The nanobody covered a mostly helical surface of its target, a lytic transglycosylase domain-containing protein from an Alphaproteobacteria bacterium. That surface is rich in leucines, with lysines and polar side chains among them. All the structures and binding changes here came from computation, and none was measured.

Target sequence: MPAKTLLTCLLLAAQTYNVPPVLLAGIYKAEGGRVGQEVANSNGTYDLGPMQINTIWVPVVAKKWGVTSTKARKAVRDDACTNVSVAAWILRNHLSETESLARALSYYHSRTPSYGQQYQMRVIGILRSNGLLKTER

Starting nanobody: QVQLQESGGGLVQPGGSLRLSCAASGSTSSIFAIGWYRQVPGKERELVATILDSGRTLFADSARGRFTISRGNAKNTVYLQMNNLKPEDTAVYYCWSIQDSDFFVETWGQGTQVTVSS

Structure prediction before any mutation:
């Protein structure tokens, strides 16, 4: 995957769902996934593609798109912009639910507080170490 | 090492137009995307319009059809043309850019106030 192609997908998704593009980039860096990747979890779910979208979202996305879960899973796993767009949509849902960027990041990974908070701190740490988390102005 | 300077904000009546400018200086050859956010106090920022190094433009739904974004000849100045302005467009508008690097490098301008009122 060329870096510019992924970057374009991130910006398009960020624009579409009004989420911070650097936050999507931080999630991408923290997840480290790639197009076509499936990573098994201990609970029988899988994490799919560059943004490691959990398969619990596949039925929801399939309903949203009016397609089968099989088609939705394949698209989320194998298409970079589709994967990133779904990640942005998930993050927007969590932002709307929590009205908190930190809690939305936690929920992106896990609703279990200890796991979600560790993830949130990891993403924040990545952004800070790359100079991307500064006070406004 | 990019710096962004906005200009063109001001007071305008509903239905009017404004053109915002953003002048980029410094390491501008590395800019991958440049565009505009806006923010009403107490509300989350909204990414309004973006132009990529490829020339592709992206717009928020609230801006689509009324706003256009373009670059000047040297690609160091970006313009946001805002037409048919409404009171809900009142906000501080920030120029914003992302540099093409191993990881995002983000730069913000100071902001310029746009006020739409009769």
């Amino acid at each position: 995957m060329p870096a510019k192609t992924l970057l374009t997908c991130l910006l398009l998704a960020a624009q579409t769902y009004n989420v911070p593009p650097v936050l999507l980039a931080g999630i991408y860096k923290a997840e480290g996934g790639r197009v076509g990747q499936e990573v098994a979890n201990s609970n029988g779910t899988y994490d799919l593609g560059p943004m490691q979208i959990n398969t619990i979202w596949v039925p929801v996305v399939a309903k949203k798109w009016g397609v089968t879960s099989t088609k939705a899973r394949k698209a989320v796993r194998d298409d970079a912009c589709t994967n990133v767009s779904v990640a942005a949509w998930i993050l927007r849902n969590h932002l709307s639910e929590t009205e908190s960027l930190a809690r939305a990041l936690s929920y992106y990974h896990s609703r279990t507080p200890s796991y979600g908070q560790q993830y949130q701190m990891r993403v924040i740490g990545i952004l800070r170490s790359n100079g991307l988390l500064k006070t406004e102005r | 090492q990019v710096q962004l300077q906005e200009s063109g904000g001001g007071l305008v009546q509903p239905g009017g137009s404004l053109r915002l400018s953003c002048a980029a200086s410094g390491s501008t050859s590395s800019i991958f995307a440049i565009g505009w956010y806006r923010q009403v106090p107490g509300k989350e920022r909204e990414l309004v319009a973006t132009i990529l190094d490829s020339g592709r433009t992206l717009f928020a739904d609230s801006a689509r059809g009324r706003f256009t974004i373009s670059r000047g000849n040297a690609k160091n100045t970006v313009y946001l043309q805002m037409n048919n302005l409404k009171p809900e467009d009142t906000a501080v508008y920030y120029c914003w850019s992302i540099q093409d690097s191993d990881f995002f490098v983000e730069t913000w301008g100071q902001g310029t106030q746009v006020t739409v009122s009769s």

Numbering runs sequentially along each chain and follows no antibody scheme. Mutations are always in the binder.

## Candidate 1: positions 98 and 105

The CDR3 mutations were I to L at position 98 and V to S at position 105. I98 had grazed target L11 and P21, and V105 target L132. When the pair was modeled, the complex was destabilized. L98 settled against target L7 and L11, but the binder's framework lost backbone hydrogen bonds to target Q15 and N18, which may have outweighed the new packing.

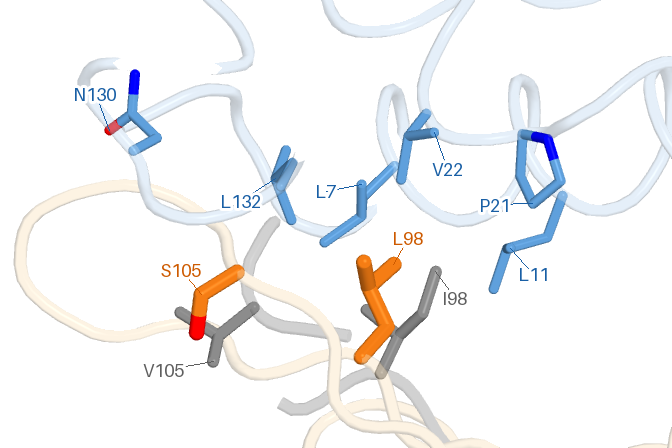
I98L and V105S near target L7, L11 and L132, with old side chains gray, new ones orange and target residues blue. Throughout, dashed lines are the polar contacts of just the one model drawn; a bond that most other predictions lack is treated as absent in the text.

## Candidate 2: positions 32 and 104

Next came F to W at position 32 (CDR1) and F to L at position 104 (CDR3). F32 had covered target K4, L7 and L11, and F104 target L7, L10, V22 and A25. In silico, affinity declined. W32 kept only target L7, while L104 met target L7, P21 and A25. Poorer packing was a plausible cause, though neither mutation could be singled out.

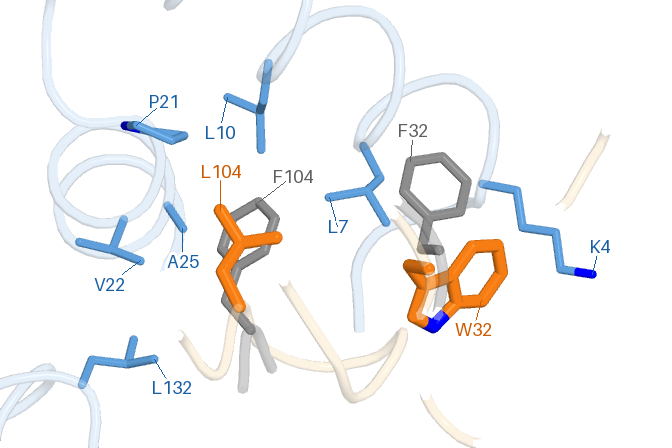
F32W and F104L with target K4, L7, P21 and A25.

## Candidate 3: position 52

The binder was altered by L to F at position 52, a CDR2 residue that had brushed target T8 and L11. Its predicted grip loosened. F52 lay against target L11 and L12, but binder L47 and V48 lost their backbone hydrogen bonds to the target. The larger ring may have nudged the framework away.

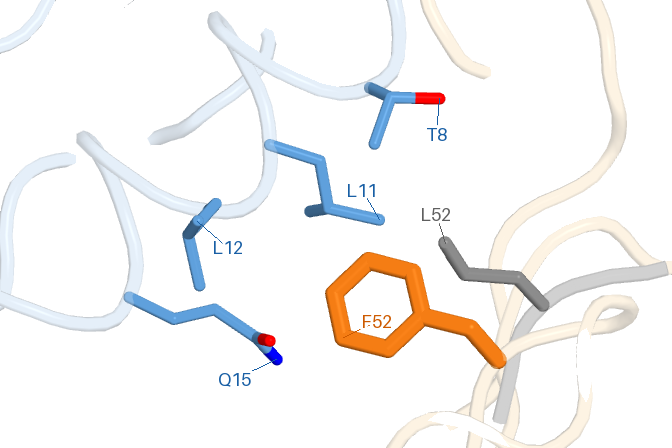
L52F beside target T8, L11, L12 and Q15.

## Candidate 4: position 32

F to V at position 32 replaced the ring resting on target K4, L7 and L11. This was computed to be a strongly affinity-reducing change. No reliable bound arrangement emerged, but valine was probably too short to span that patch.

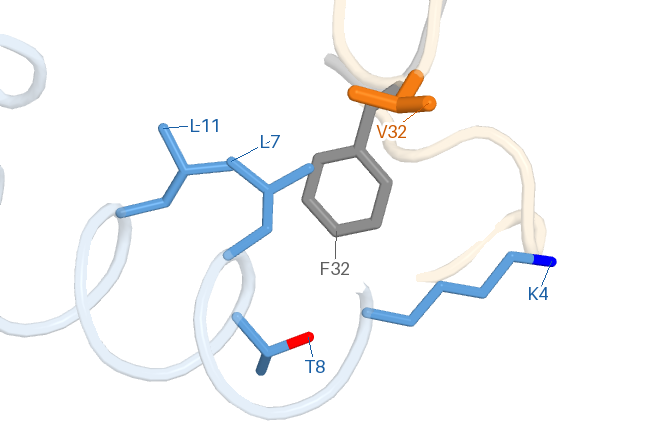
F32V with target K4, L7, T8 and L11.

## Candidate 5: positions 53 and 59

In CDR2, D to W at position 53 accompanied F to H at position 59. D53 had formed a salt bridge with target K4, and F59 had skimmed target Q15. The pair was a predicted loss for binding. W53 leaned on target K4, H59 made no lasting contact, and framework hydrogen bonds to target Q15 and N18 disappeared. Giving up the charge pair may have contributed.

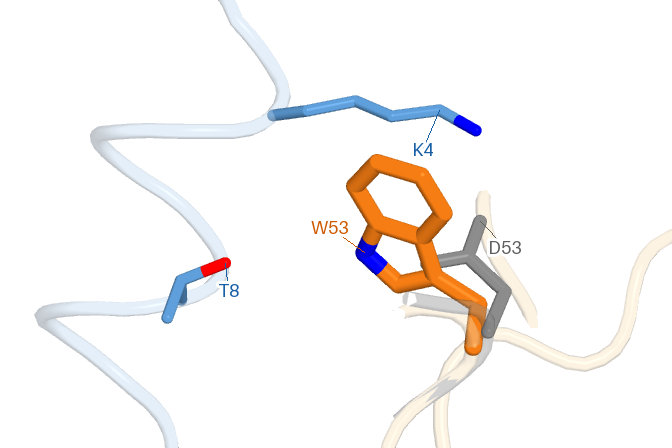
D53W beside target K4 and T8.

## Candidate 6: position 103

F to E at position 103 changed a CDR3 residue lying against target K29 and N130. Upon this mutation, the modeled complex formed far less readily, so the starting design still stood. The binder could not be placed with confidence. Despite the nearby lysine, the site probably preferred a nonpolar group, since burying a carboxylate is costly.

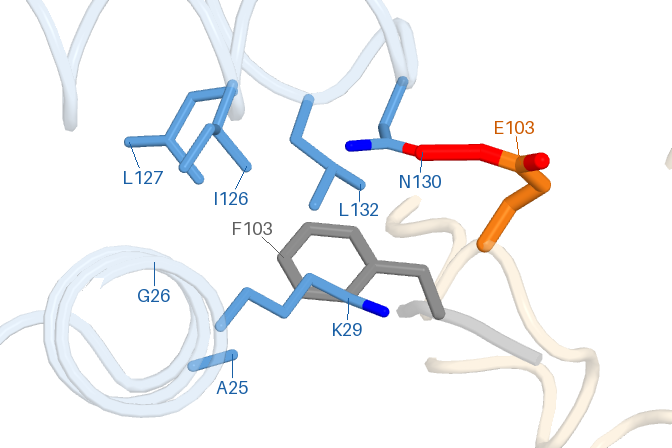
F103E among target K29, I126, N130 and L132.

## Candidate 7: position 106

The mutation was E to W at position 106, where the CDR3 glutamate had touched target V22. When it was modeled, the complex was stabilized, making this the best design so far. W106 spread across target P21, V22 and L132, a nonpolar patch likely better suited to an indole than an acid. The binder also shifted: its L47 reached target A14 and P21 and its D100 reached target K4, while some contacts, including binder W96 with target P21, were lost.

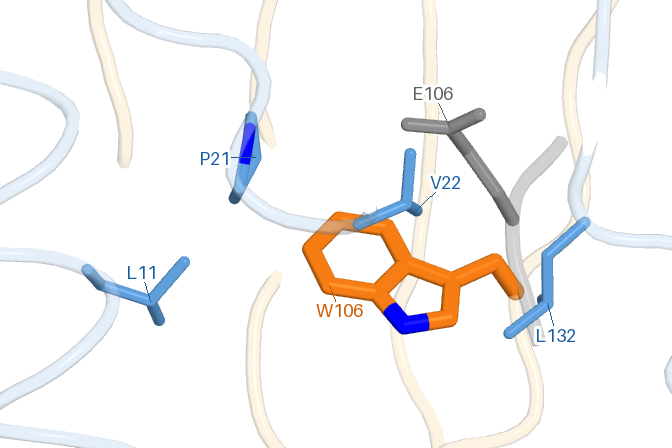
E106W with target L11, P21, V22 and L132.

## Candidate 8: position 104

With W106 in place, F to I at position 104 removed a ring that now rested on target A25 and K29. In silico, affinity was about level with the best design so far, and F104 stayed. I104 only grazed target L132, and binder W108 left target V22. The contacts did not explain why this cost so little.

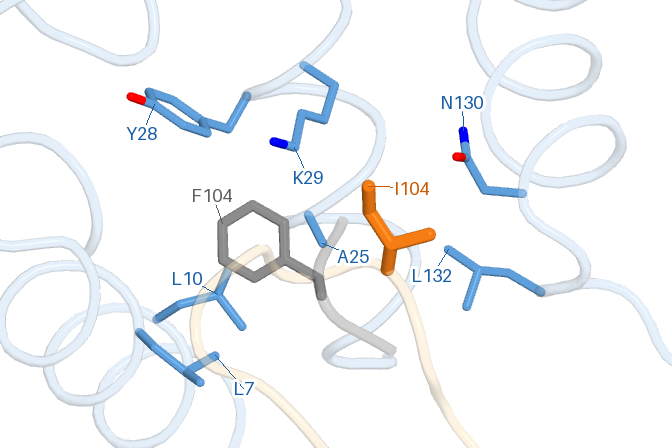
F104I near target A25, K29 and L132.

## Candidate 9: position 98

I to V at position 98 shortened a side chain sitting on target L7. The binder's predicted grip tightened, and V98 was carried forward. Valine kept that contact, while binder F104 gained target L6 and binder W106 gained target L11. Removing one carbon may have let the rest of CDR3 settle closer.

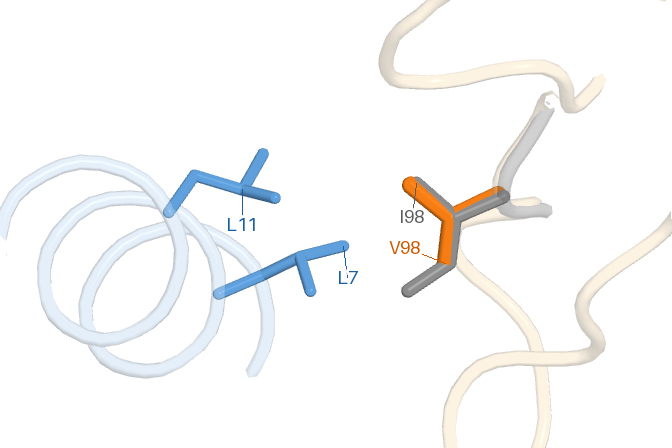
I98V beside target L7 and L11.

## Candidate 10: position 104

F to Y at position 104 added a hydroxyl to a ring that by now contacted target L6, L7 and L10. The change was computed to be roughly affinity-neutral and was not kept. Y104 held target L7 and L10, apparently preserving enough of the packing.

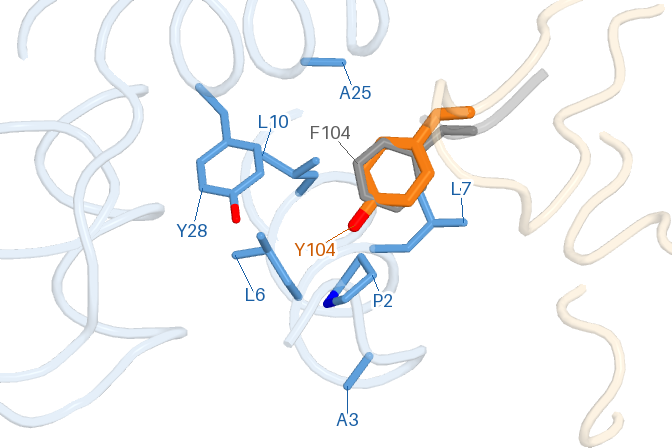
F104Y with target L6, L7 and L10.

## Candidate 11: positions 50 and 56

This candidate combined T to N at position 50 with R to M at position 56, both in CDR2. T50 had lightly touched target Q15, and R56 had lain against target L12. The combination was a large predicted loss for binding. With no trustworthy bound structure, the cause remained unclear.

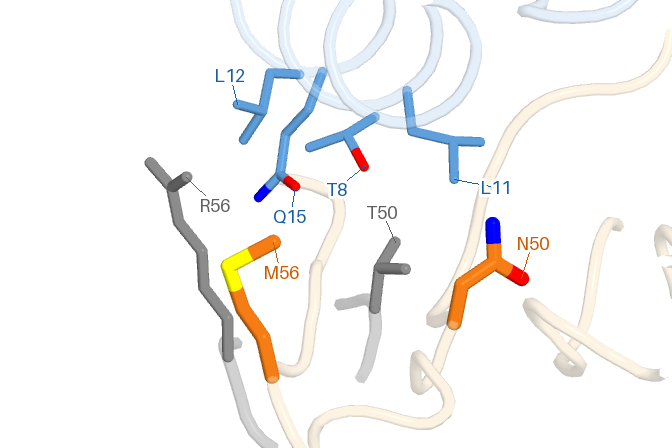
T50N and R56M near target L11, L12 and Q15.

## Candidate 12: positions 103 and 104

F to L at position 103 came with F to L at position 104. F103 had contacted target K29, and F104 target L6, L7 and L10. Upon these mutations, the complex was predicted to form more readily, and both were kept. The residues roughly traded sides: L103 took target L6, L7 and Y28, while L104 took target K29, N130 and L132. The two leucines may together have allowed a better loop fit while staying hydrophobic.

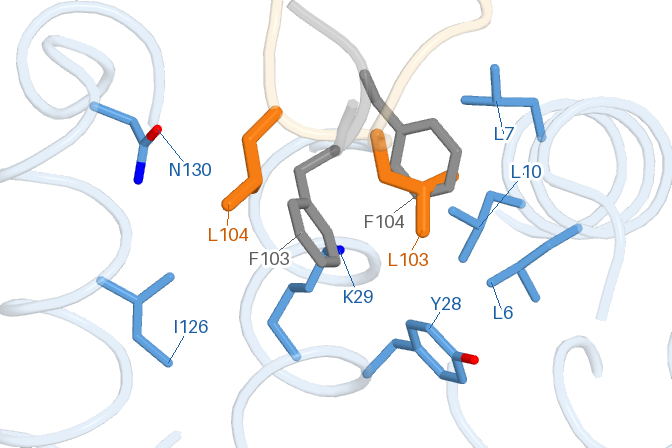
F103L and F104L among target L6, L7, Y28, K29 and N130.

## Candidate 13: positions 98 and 104

The mutations were V to I at position 98 and L to Y at position 104. V98 had rested on target L7, and L104 on target K29, N130 and L132. When they were modeled, the complex was greatly destabilized. I98 made only glancing contacts, Y104 lay on target A25 and K29, and binder L103 and W106 lost target L6 and L11, respectively. Extra bulk at either position may have unseated the loop.

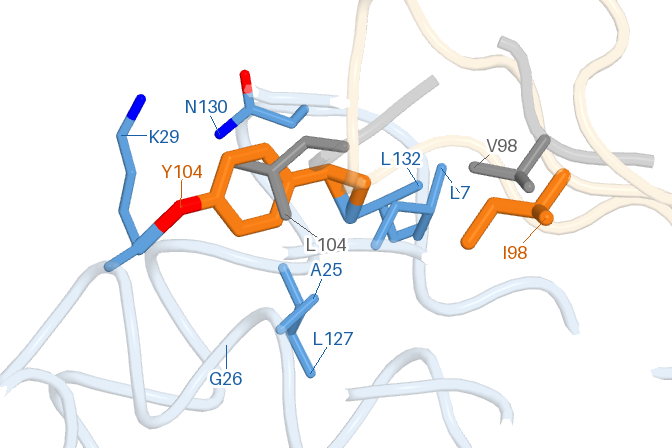
V98I and L104Y with target L7, A25, K29 and L132.

## Candidate 14: position 104

L to Q at position 104 put an amide where leucine had met target K29, N130 and L132. Computed affinity fell below that of the best design so far. Q104 made only faint contacts, binder D100 lost its salt bridge to target K4, and binder D102 lost its backbone hydrogen bond to target K29. The polar side chain probably anchored the loop less well.

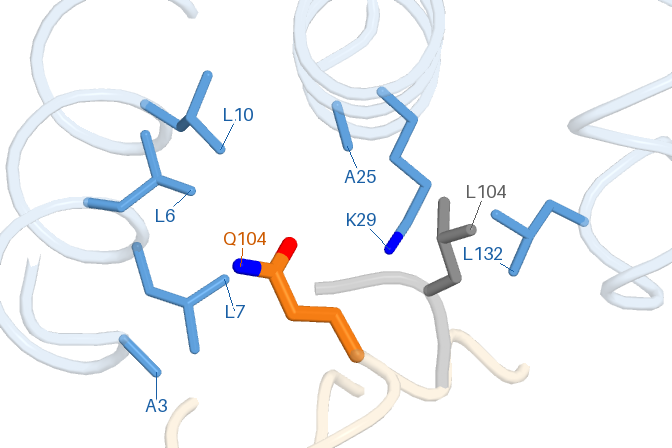
L104Q near target L7, A25, K29 and L132.

## Candidate 15: positions 52 and 100

The binder received L to Y at position 52 and D to N at position 100. L52 had brushed target T8 and L11, while D100 in CDR3 had formed a salt bridge with target K4. The predicted grip loosened sharply, and no dependable placement was found. Crowding at 52, the missing charge at 100, or both could have been responsible.

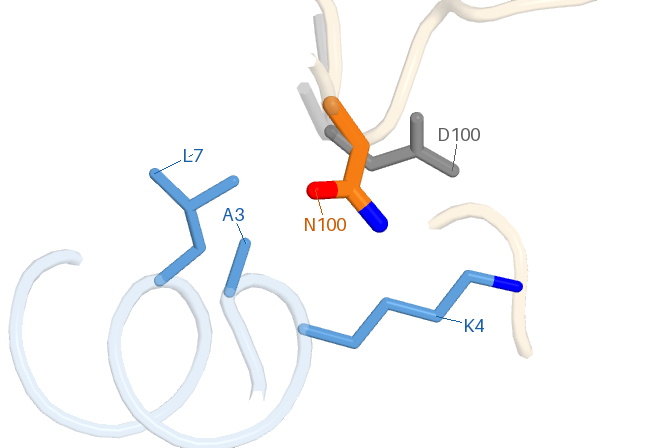
D100N, overlaid on the earlier design's pose, with target A3, K4 and L7.

## Candidate 16: position 106

W to L at position 106 replaced the indole spanning target L11, P21, V22 and L132. In the model, this was a strongly affinity-reducing change. L106 reached only target V22 and L132, and binder W108 lost target V22. Hydrophobicity alone seemed insufficient without tryptophan's breadth.

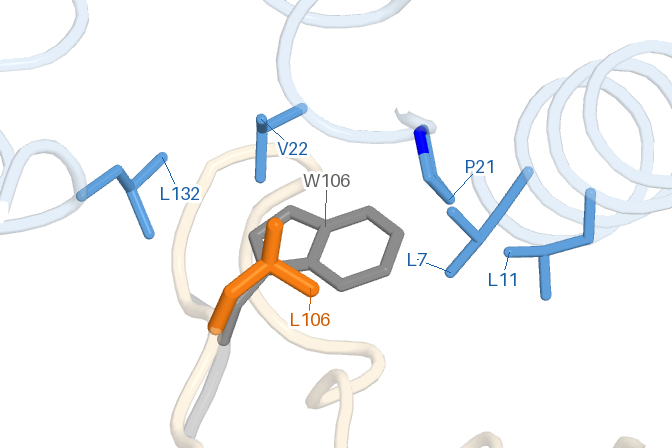
W106L with target L11, P21, V22 and L132.

## The final design and what the target favored

Candidate 12 was the overall best, carrying V98, L103, L104 and W106. It was predicted to bind far better than the start, with a confidently modeled interface.

Final nanobody: QVQLQESGGGLVQPGGSLRLSCAASGSTSSIFAIGWYRQVPGKERELVATILDSGRTLFADSARGRFTISRGNAKNTVYLQMNNLKPEDTAVYYCWSVQDSDLLVWTWGQGTQVTVSS

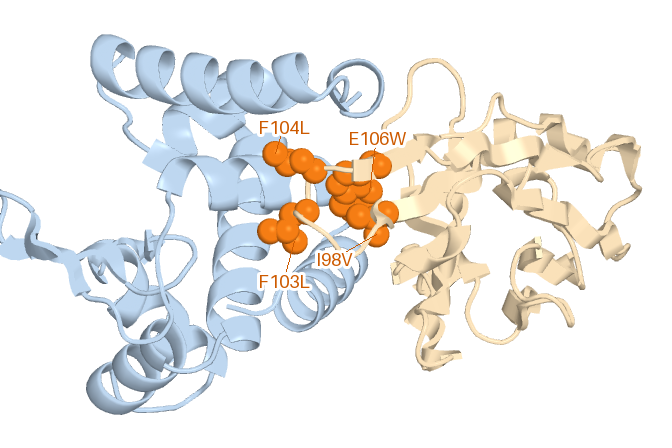
The whole final complex, with the target pale blue, the binder pale orange and the mutated side chains as orange spheres.

The predictions favored a hydrophobic CDR3 with carefully sized side chains: a broad tryptophan at 106 over target L11, P21, V22 and L132, a compact valine at 98 on target L7, and paired leucines at 103 and 104. Binder F32 and L58 covered the target's first helix. Around this core, binder D53 and D100 paired with target K4, binder E44 paired with target R92, and framework residues R45 and L47 supplied backbone hydrogen bonds around target Q15 and N18.

The models argued against small side chains at 32 or 106, an acid at 103, an amide at 104 and an aromatic ring at 52. The acids facing target K4 also looked worth keeping, although each was only removed alongside another mutation. New packing was a poor predicted bargain whenever it came with the loss of binder L47's backbone hydrogen bonds.